Interviewer: The target is the addiction module toxin RelE from Candidatus Jorgensenbacteria: MWSLFLTSAAEADFKKLDKTFYQRILSRLEWFQDNFDNITPLPLGGEWRDYFKLRIGDLRIIYKIQWEKNTIIVYAIGRRDKIYKKKSK

The starting nanobody, numbered sequentially along its chain, is: QVQLVESGGGLVQAGGSLRLSCAASGSTGNIARMGWYRQAPGKQRELVAAITLFGKIKYADSVKGRFTLSRDNAKNTVYLQMNSLKPEDTAVYYCNVKQLDDYWGQGTQVTVSS

In silico complex, binder last:
Amino acid sequence: MWSLFLTSAAEADFKKLDKTFYQRILSRLEWFQDNFDNITPLPLGGEWRDYFKLRIGDLRIIYKIQWEKNTIIVYAIGRRDKIYKKKSK
Amino acid sequence: QVQLVESGGGLVQAGGSLRLSCAASGSTGNIARMGWYRQAPGKQRELVAAITLFGKIKYADSVKGRFTLSRDNAKNTVYLQMNSLKPEDTAVYYCNVKQLDDYWGQGTQVTVSS
Repeated sequence: MWSLFLTSAAEADFKKLDKTFYQRILSRLEWFQDNFDNITPLPLGGEWRDYFKLRIGDLRIIYKIQWEKNTIIVYAIGRRDKIYKKKSK
Repeated sequence: QVQLVESGGGLVQAGGSLRLSCAASGSTGNIARMGWYRQAPGKQRELVAAITLFGKIKYADSVKGRFTLSRDNAKNTVYLQMNSLKPEDTAVYYCNVKQLDDYWGQGTQVTVSS
């Protein structure tokens, strides 16, 4: 069973978003968790090497995968035109 | 660190009911999953019921319709109402909280006599 974990930074990112996005993001993340075995992760490069992205309209979710623990770790949530300018943690 | 306090186990006759509770304390932010697993002698630990980050509850097929998981978010507590108990439900029941790592309670014995 895959579990999805939000870092404190990702949780803060989520709370900063317009509340009209909340249900759509939560529904998409739940689907992503439940279907992860059938999803090909989309890798990022540069300072985001070893990270992956999930697309939700104009929003992006940046994550890592712990395969041995079946855990998806969400590191950042934001608009595509701004999110990649953040430093990875 | 997360500390887990379980209660509510015991001995009950088949057809009976028990209610387990598990309270989490300590660094309880960012919980990915919380719920109950069980382990019978000579068997591997198996999921009984868990609630995810999204509020959905997953049950093992063997307990569906008989067990009900609920959560009090204000107290970081989950409850497992176990109805129509069968001898095959006999096991040690473990509370589980998953953040990045898994945290486990000490276990509480549930024994269902025929």

Designer: All structures and binding outcomes here are computed predictions, not measurements.

Interviewer: The binder's F54, in CDR2, lies against target L4, L26, L29, E30 and Q33. How does F54Y look for binding?

Designer: Poor; predicted binding deteriorates sharply, and no reliable pose emerges. Tyrosine adds only a hydroxyl, so this leucine-rich patch may lack the room or a polar partner for it.

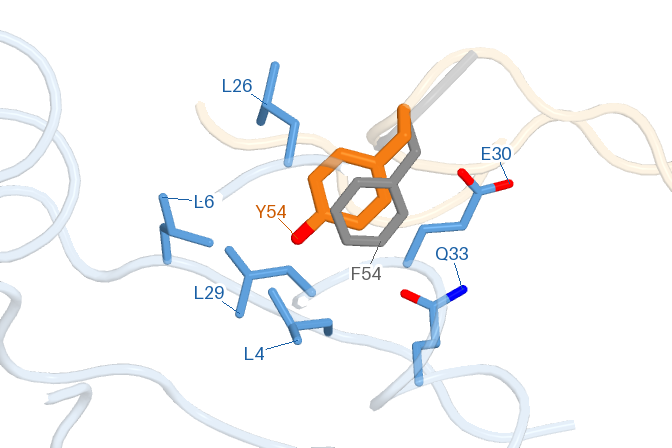
F54Y, with the old side chain gray, the new one orange, and target residues including L4, L26 and L29 blue. Throughout, dashed lines are the polar contacts of just the one model drawn; the discussion ignores those that don't recur across predictions.

Interviewer: In CDR1, N30 touches target F5 and hydrogen-bonds to S8. If N30M were the only change, would binding remain the same?

Designer: No, it is predicted to decrease. Methionine touches target F5 and L6 but gives up the S8 hydrogen bond, a likely cost. Binder L53 also loses contact with target L6.

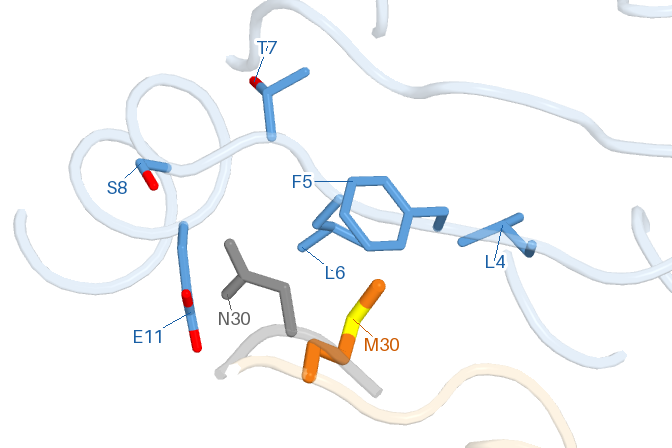
N30M beside target F5, L6 and S8.

Interviewer: In CDR3, K98 touches target S3 and T71, hydrogen-bonding to the latter, while L100 rests on target F5 and I73. Does K98Y+L100Y help or hurt?

Designer: It hurts badly in the prediction, leaving the binder's placement uncertain. Two aromatic rings may crowd the target's strands, though their effects cannot be separated.

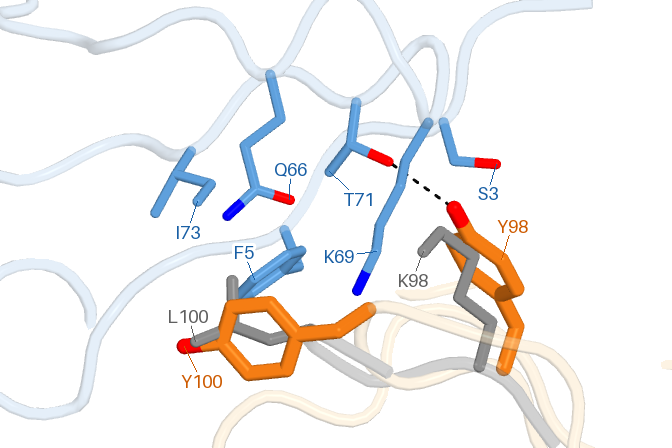
K98Y+L100Y near target S3, F5, T71 and I73.

Interviewer: Take L100I alone, at that contact with target F5 and I73. Is it enhancing, neutral or detrimental?

Designer: Enhancing for predicted affinity, so it joins the best design so far. Isoleucine keeps both contacts. Binder L53 gains target L4, and binder K98 gains a hydrogen bond to the target's K69 backbone while losing its packing against T71. Branching nearer the backbone may settle the loop more favorably.

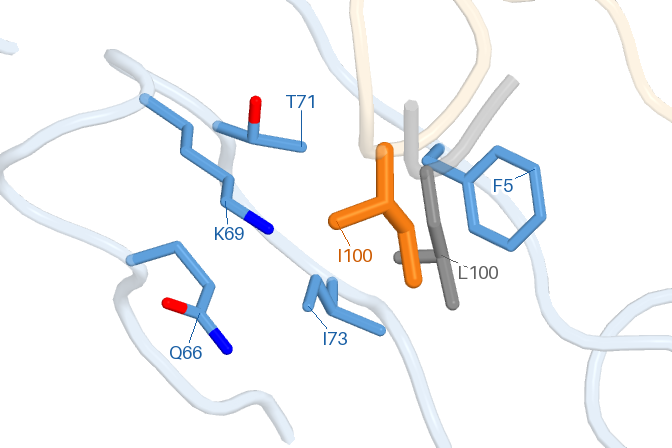
L100I beside target F5 and I73.

Interviewer: F54L changes the ring lying against target L4, L26, L29, E30 and Q33. Does it retain, exceed or fall short of the predicted binding of the best design so far?

Designer: It falls short in the prediction. Leucine reaches only target L29 and E30, suggesting that hydrophobicity without the ring's breadth is not enough.

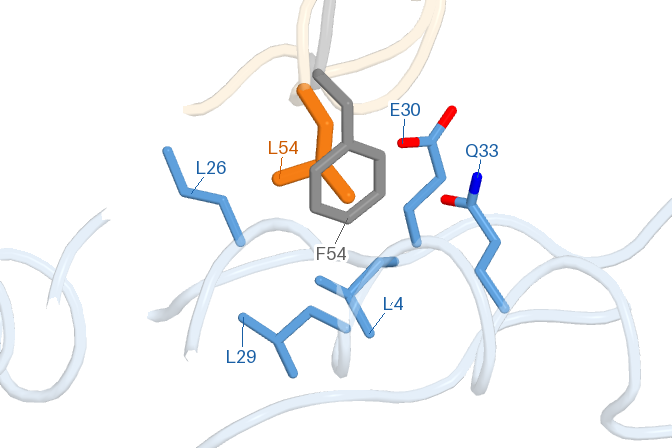
F54L among target L4, L26, L29 and E30.

Interviewer: How does F54I+K56R look? It replaces the same ring and the binder lysine touching target E30.

Designer: Poor; computed binding drops steeply, with no dependable pose. Isoleucine may cover the patch badly, but arginine could share the blame.

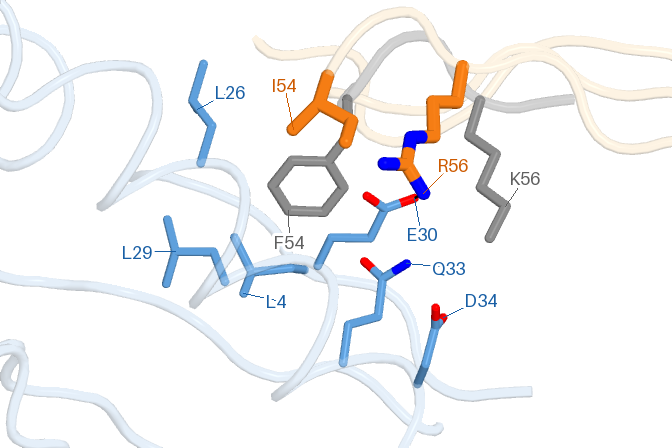
F54I+K56R near target L26, L29 and E30.

Interviewer: Binder K98 now touches target S3 and hydrogen-bonds to T71 and the K69 backbone. Would binding stay the same with K98W?

Designer: No, it is expected to fall greatly. The variant cannot be placed reliably, perhaps because a rigid, bulky indole cannot reproduce lysine's hydrogen bonds.

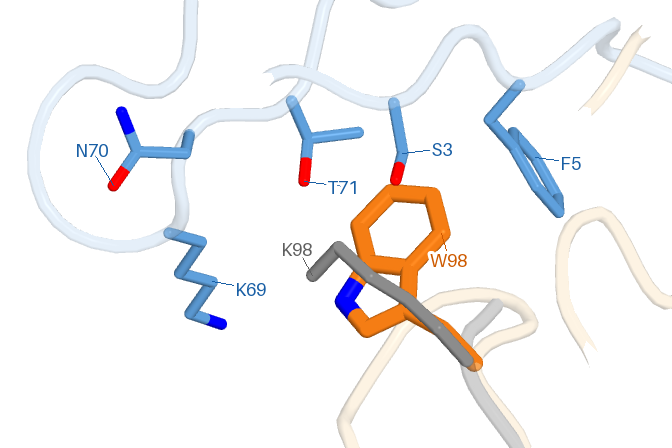
K98W laid onto the earlier design's pose, near target S3, K69 and T71.

Interviewer: Back at binder N30, which meets target F5 and S8, does N30T help or hurt?

Designer: It hurts predicted binding severely. Threonine keeps target F5 and hydrogen-bonds to the L6 backbone instead of S8. Losing S8 may matter, but the contacts do not explain so large a drop.

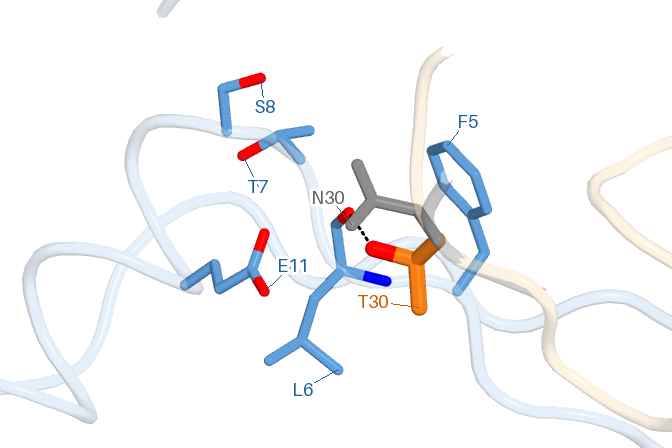
N30T beside target F5, L6 and S8.

Interviewer: Binder L53 touches target L4, and binder D101 forms a salt bridge with target K69. How would you classify L53D+D101T?

Designer: Strongly detrimental to modelled affinity, with no trustworthy pose. One replacement puts charge against a hydrophobic residue and the other removes a salt-bridging charge; either could be responsible.

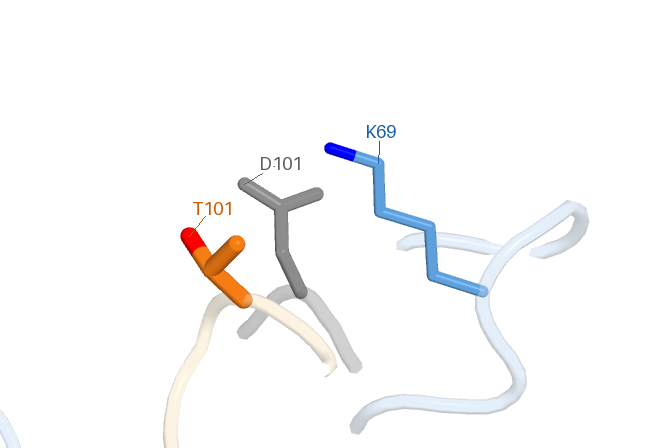
D101T laid onto the earlier design's pose, near target K69.

Interviewer: In CDR1, R33 touches target M1 and hydrogen-bonds to S3. Does R33H match, exceed or fall short of the best design so far?

Designer: It falls far short in predicted binding, and its pose is uncertain. Histidine is shorter and mostly neutral, so it may fail to reach arginine's partners.

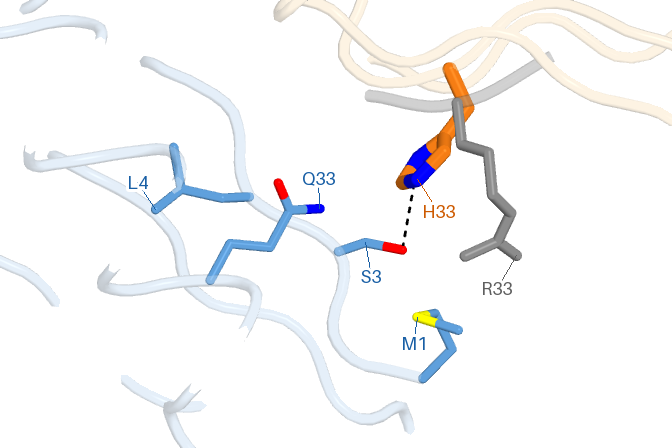
R33H near target M1 and S3.

Interviewer: Binder L53 contacts target L4, while binder Q99 lies against target F5. How does L53V+Q99K look?

Designer: Promising: predicted binding improves, and both replacements are carried forward alongside L100I. Valine contacts target L6, lysine keeps F5, and binder N30 gains hydrogen bonds to target E11 and the L6 backbone. The pair may let CDR1 sit better, but neither replacement can take the credit alone.

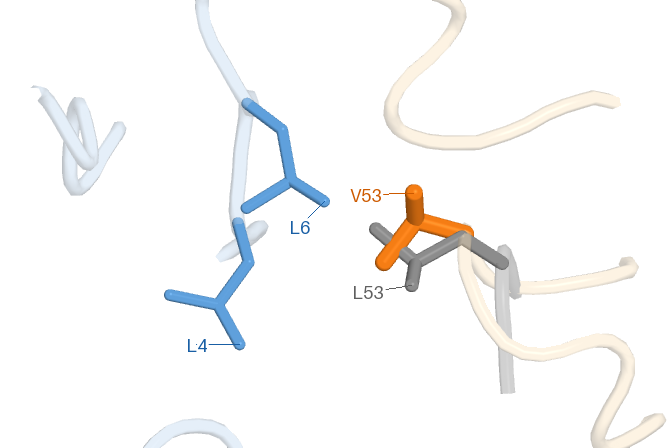
L53V beside target L4 and L6.

Interviewer: Binder F54 now covers target L4, L26, L29 and E30, and binder K99 touches target F5. Would F54D+K99T leave binding unchanged?

Designer: No, predicted binding plunges, and no clear pose remains. Aspartate would bring negative charge among the target's leucines and near E30, a plausible penalty, though K99T may contribute.

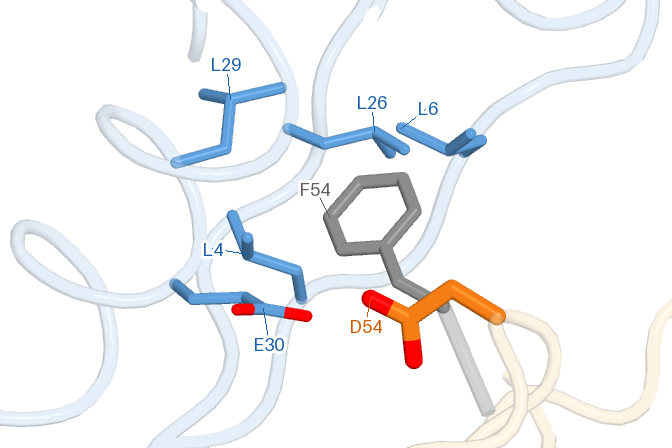
F54D laid onto the earlier design's pose, among target L4, L26, L29 and E30.

Interviewer: Binder N30 touches target F5 and hydrogen-bonds to S8, E11 and the L6 backbone. Binder K58 forms a salt bridge with target D34. Does N30Q+K58T help or hurt?

Designer: It hurts computed binding greatly, leaving the complex unresolved. Glutamine may be too long for that hydrogen-bond network, and threonine cannot form the salt bridge. Their shares are unknown.

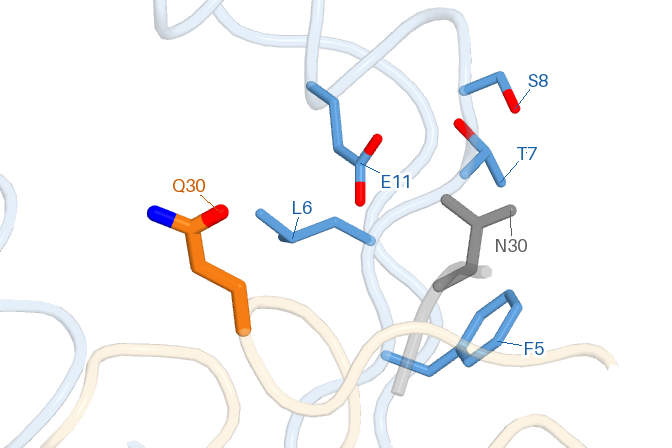
N30Q laid onto the earlier design's pose, near target L6, S8 and E11.

Interviewer: Binder I100 contacts target F5 and I73, and its backbone hydrogen-bonds to T71. Binder D101 pairs with target K69. Is I100L+D101E enhancing, neutral or detrimental?

Designer: Detrimental, as modelled. The hydrophobic contacts and salt bridge survive, but the backbone bond to T71 goes. So do binder K98's bond to the target's K69 backbone and framework L47's contact with target M1. Even similar side chains may shift this loop.

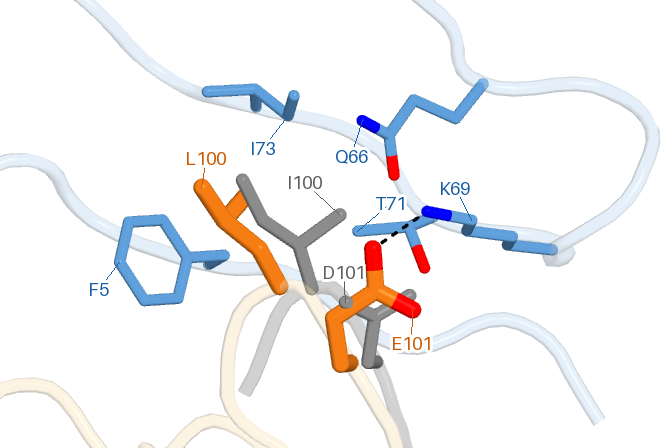
I100L+D101E near target F5, K69, T71 and I73.

Interviewer: Binder T52 only grazes target Q33, while F54 covers the target's leucine patch. Does T52N+F54E match, exceed or fall short of the best design so far?

Designer: Its predicted binding falls far short, without a credible pose. Glutamate probably suits the leucines and nearby target E30 poorly, although T52N is not isolated.

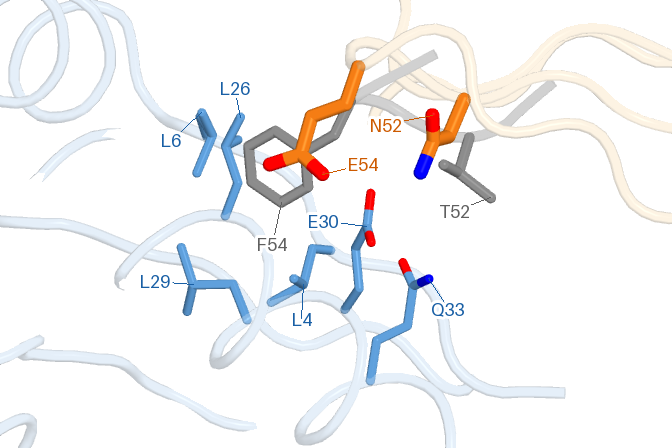
T52N+F54E laid onto the earlier design's pose, near target L29, E30 and Q33.

Interviewer: Binder K99 and I100 both touch target F5, with I100 also meeting I73 and T71. How does restoring the starting residues, K99Q+I100L, look?

Designer: Poor; expected binding deteriorates a great deal. Contacts with target F5 and I73 persist and binder F54 regains target Q33, but position 100's backbone bond to T71 disappears, as does binder K98's bond to target K69. Binder V53 and L47 lose target L6 and M1, respectively. The CDR3 sequence seems to influence how the whole binder sits.

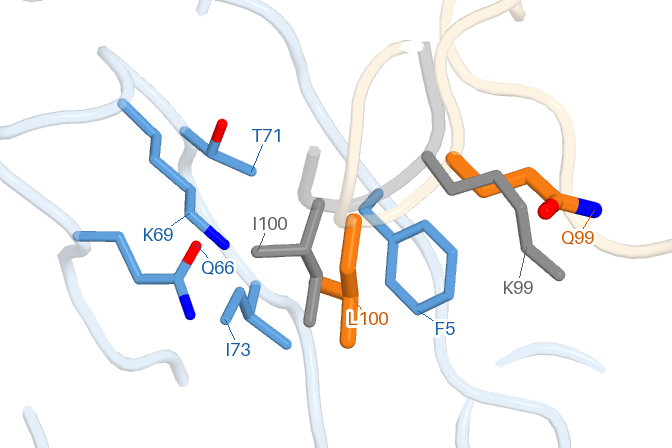
K99Q+I100L near target F5, T71 and I73.

Interviewer: K98N replaces the lysine that meets target S3, T71 and the K69 backbone. Would binding remain the same?

Designer: No, a large decrease is predicted, with the pose in doubt. Asparagine can hydrogen-bond but lacks lysine's reach and charge. Together with K98W, this suggests a need for a long, flexible, positive side chain.

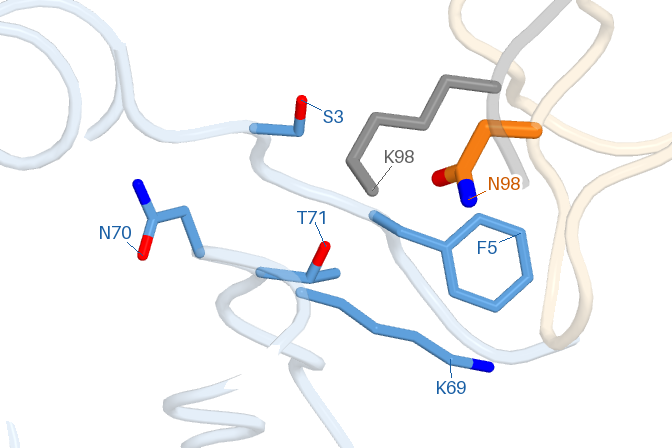
K98N near target S3, K69 and T71.

Interviewer: F54G removes the side chain covering target L4, L26, L29 and E30. Does it help or hurt?

Designer: It hurts heavily in the prediction, and no convincing arrangement appears. Glycine presumably leaves the patch bare and may loosen CDR2.

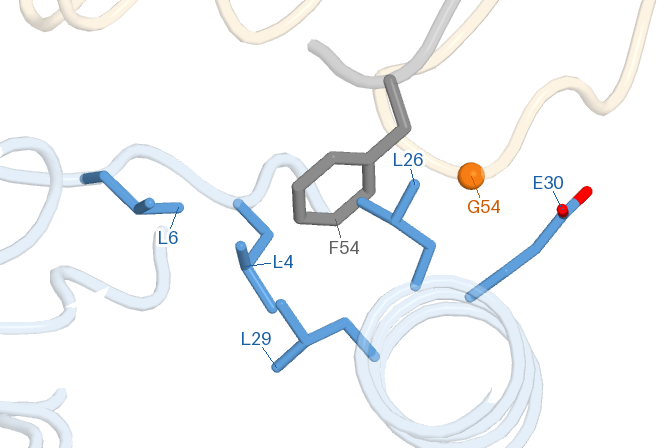
F54G among target L4, L26, L29 and E30.

Interviewer: N30G removes the side chain at the binder's contact with target F5, L6, S8 and E11. How would you classify it?

Designer: Highly detrimental to predicted affinity, with no settled pose. Losing the amide's hydrogen bonds is a likely cause, consistent with the other replacements there.

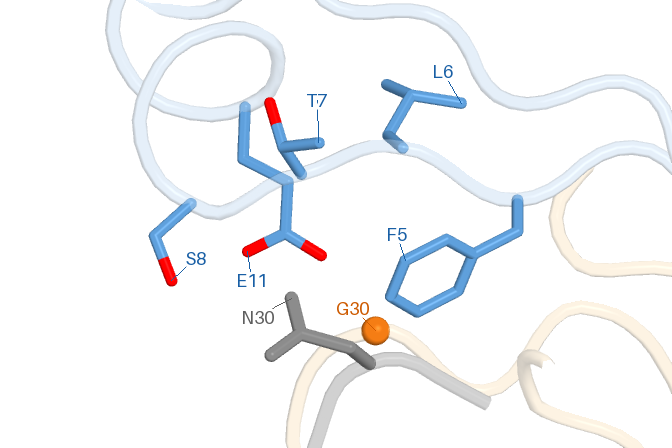
N30G beside target F5, L6, S8 and E11.

Interviewer: Which design comes out best overall?

Designer: The one carrying L53V+Q99K+L100I. It is predicted to bind far better than the start, with moderate confidence in its modelled interface. Its sequence is: QVQLVESGGGLVQAGGSLRLSCAASGSTGNIARMGWYRQAPGKQRELVAAITVFGKIKYADSVKGRFTLSRDNAKNTVYLQMNSLKPEDTAVYYCNVKKIDDYWGQGTQVTVSS

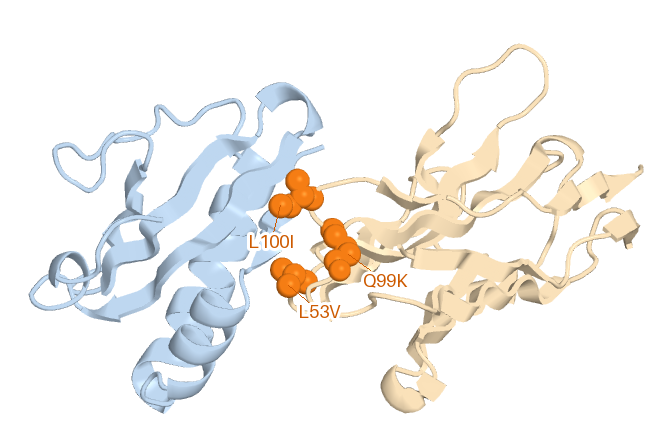
The whole final complex, with the target pale blue, the binder pale orange and the L53V+Q99K+L100I side chains as orange spheres.

Interviewer: What does this target want from a binder?

Designer: The predictions favor hydrophobic cover on two patches. The target's L4, L26 and L29 prefer phenylalanine at binder position 54, and its F5 and I73 prefer isoleucine over leucine at 100. Binder V53 and K99, against target L6 and F5, are favored as a pair.

Around those patches, they favor polar side chains of particular lengths: binder N30 for target S8, E11 and the L6 backbone, binder R33 for target S3, and binder K98 for target T71 and the K69 backbone. The salt bridges from binder K58 to target D34 and binder D101 to target K69 look worth keeping, though neither is tested alone.

They argue against shrinking the binder's F54 or making it more polar, against shortening R33, and against replacing N30 or K98, even with other residues that can hydrogen-bond.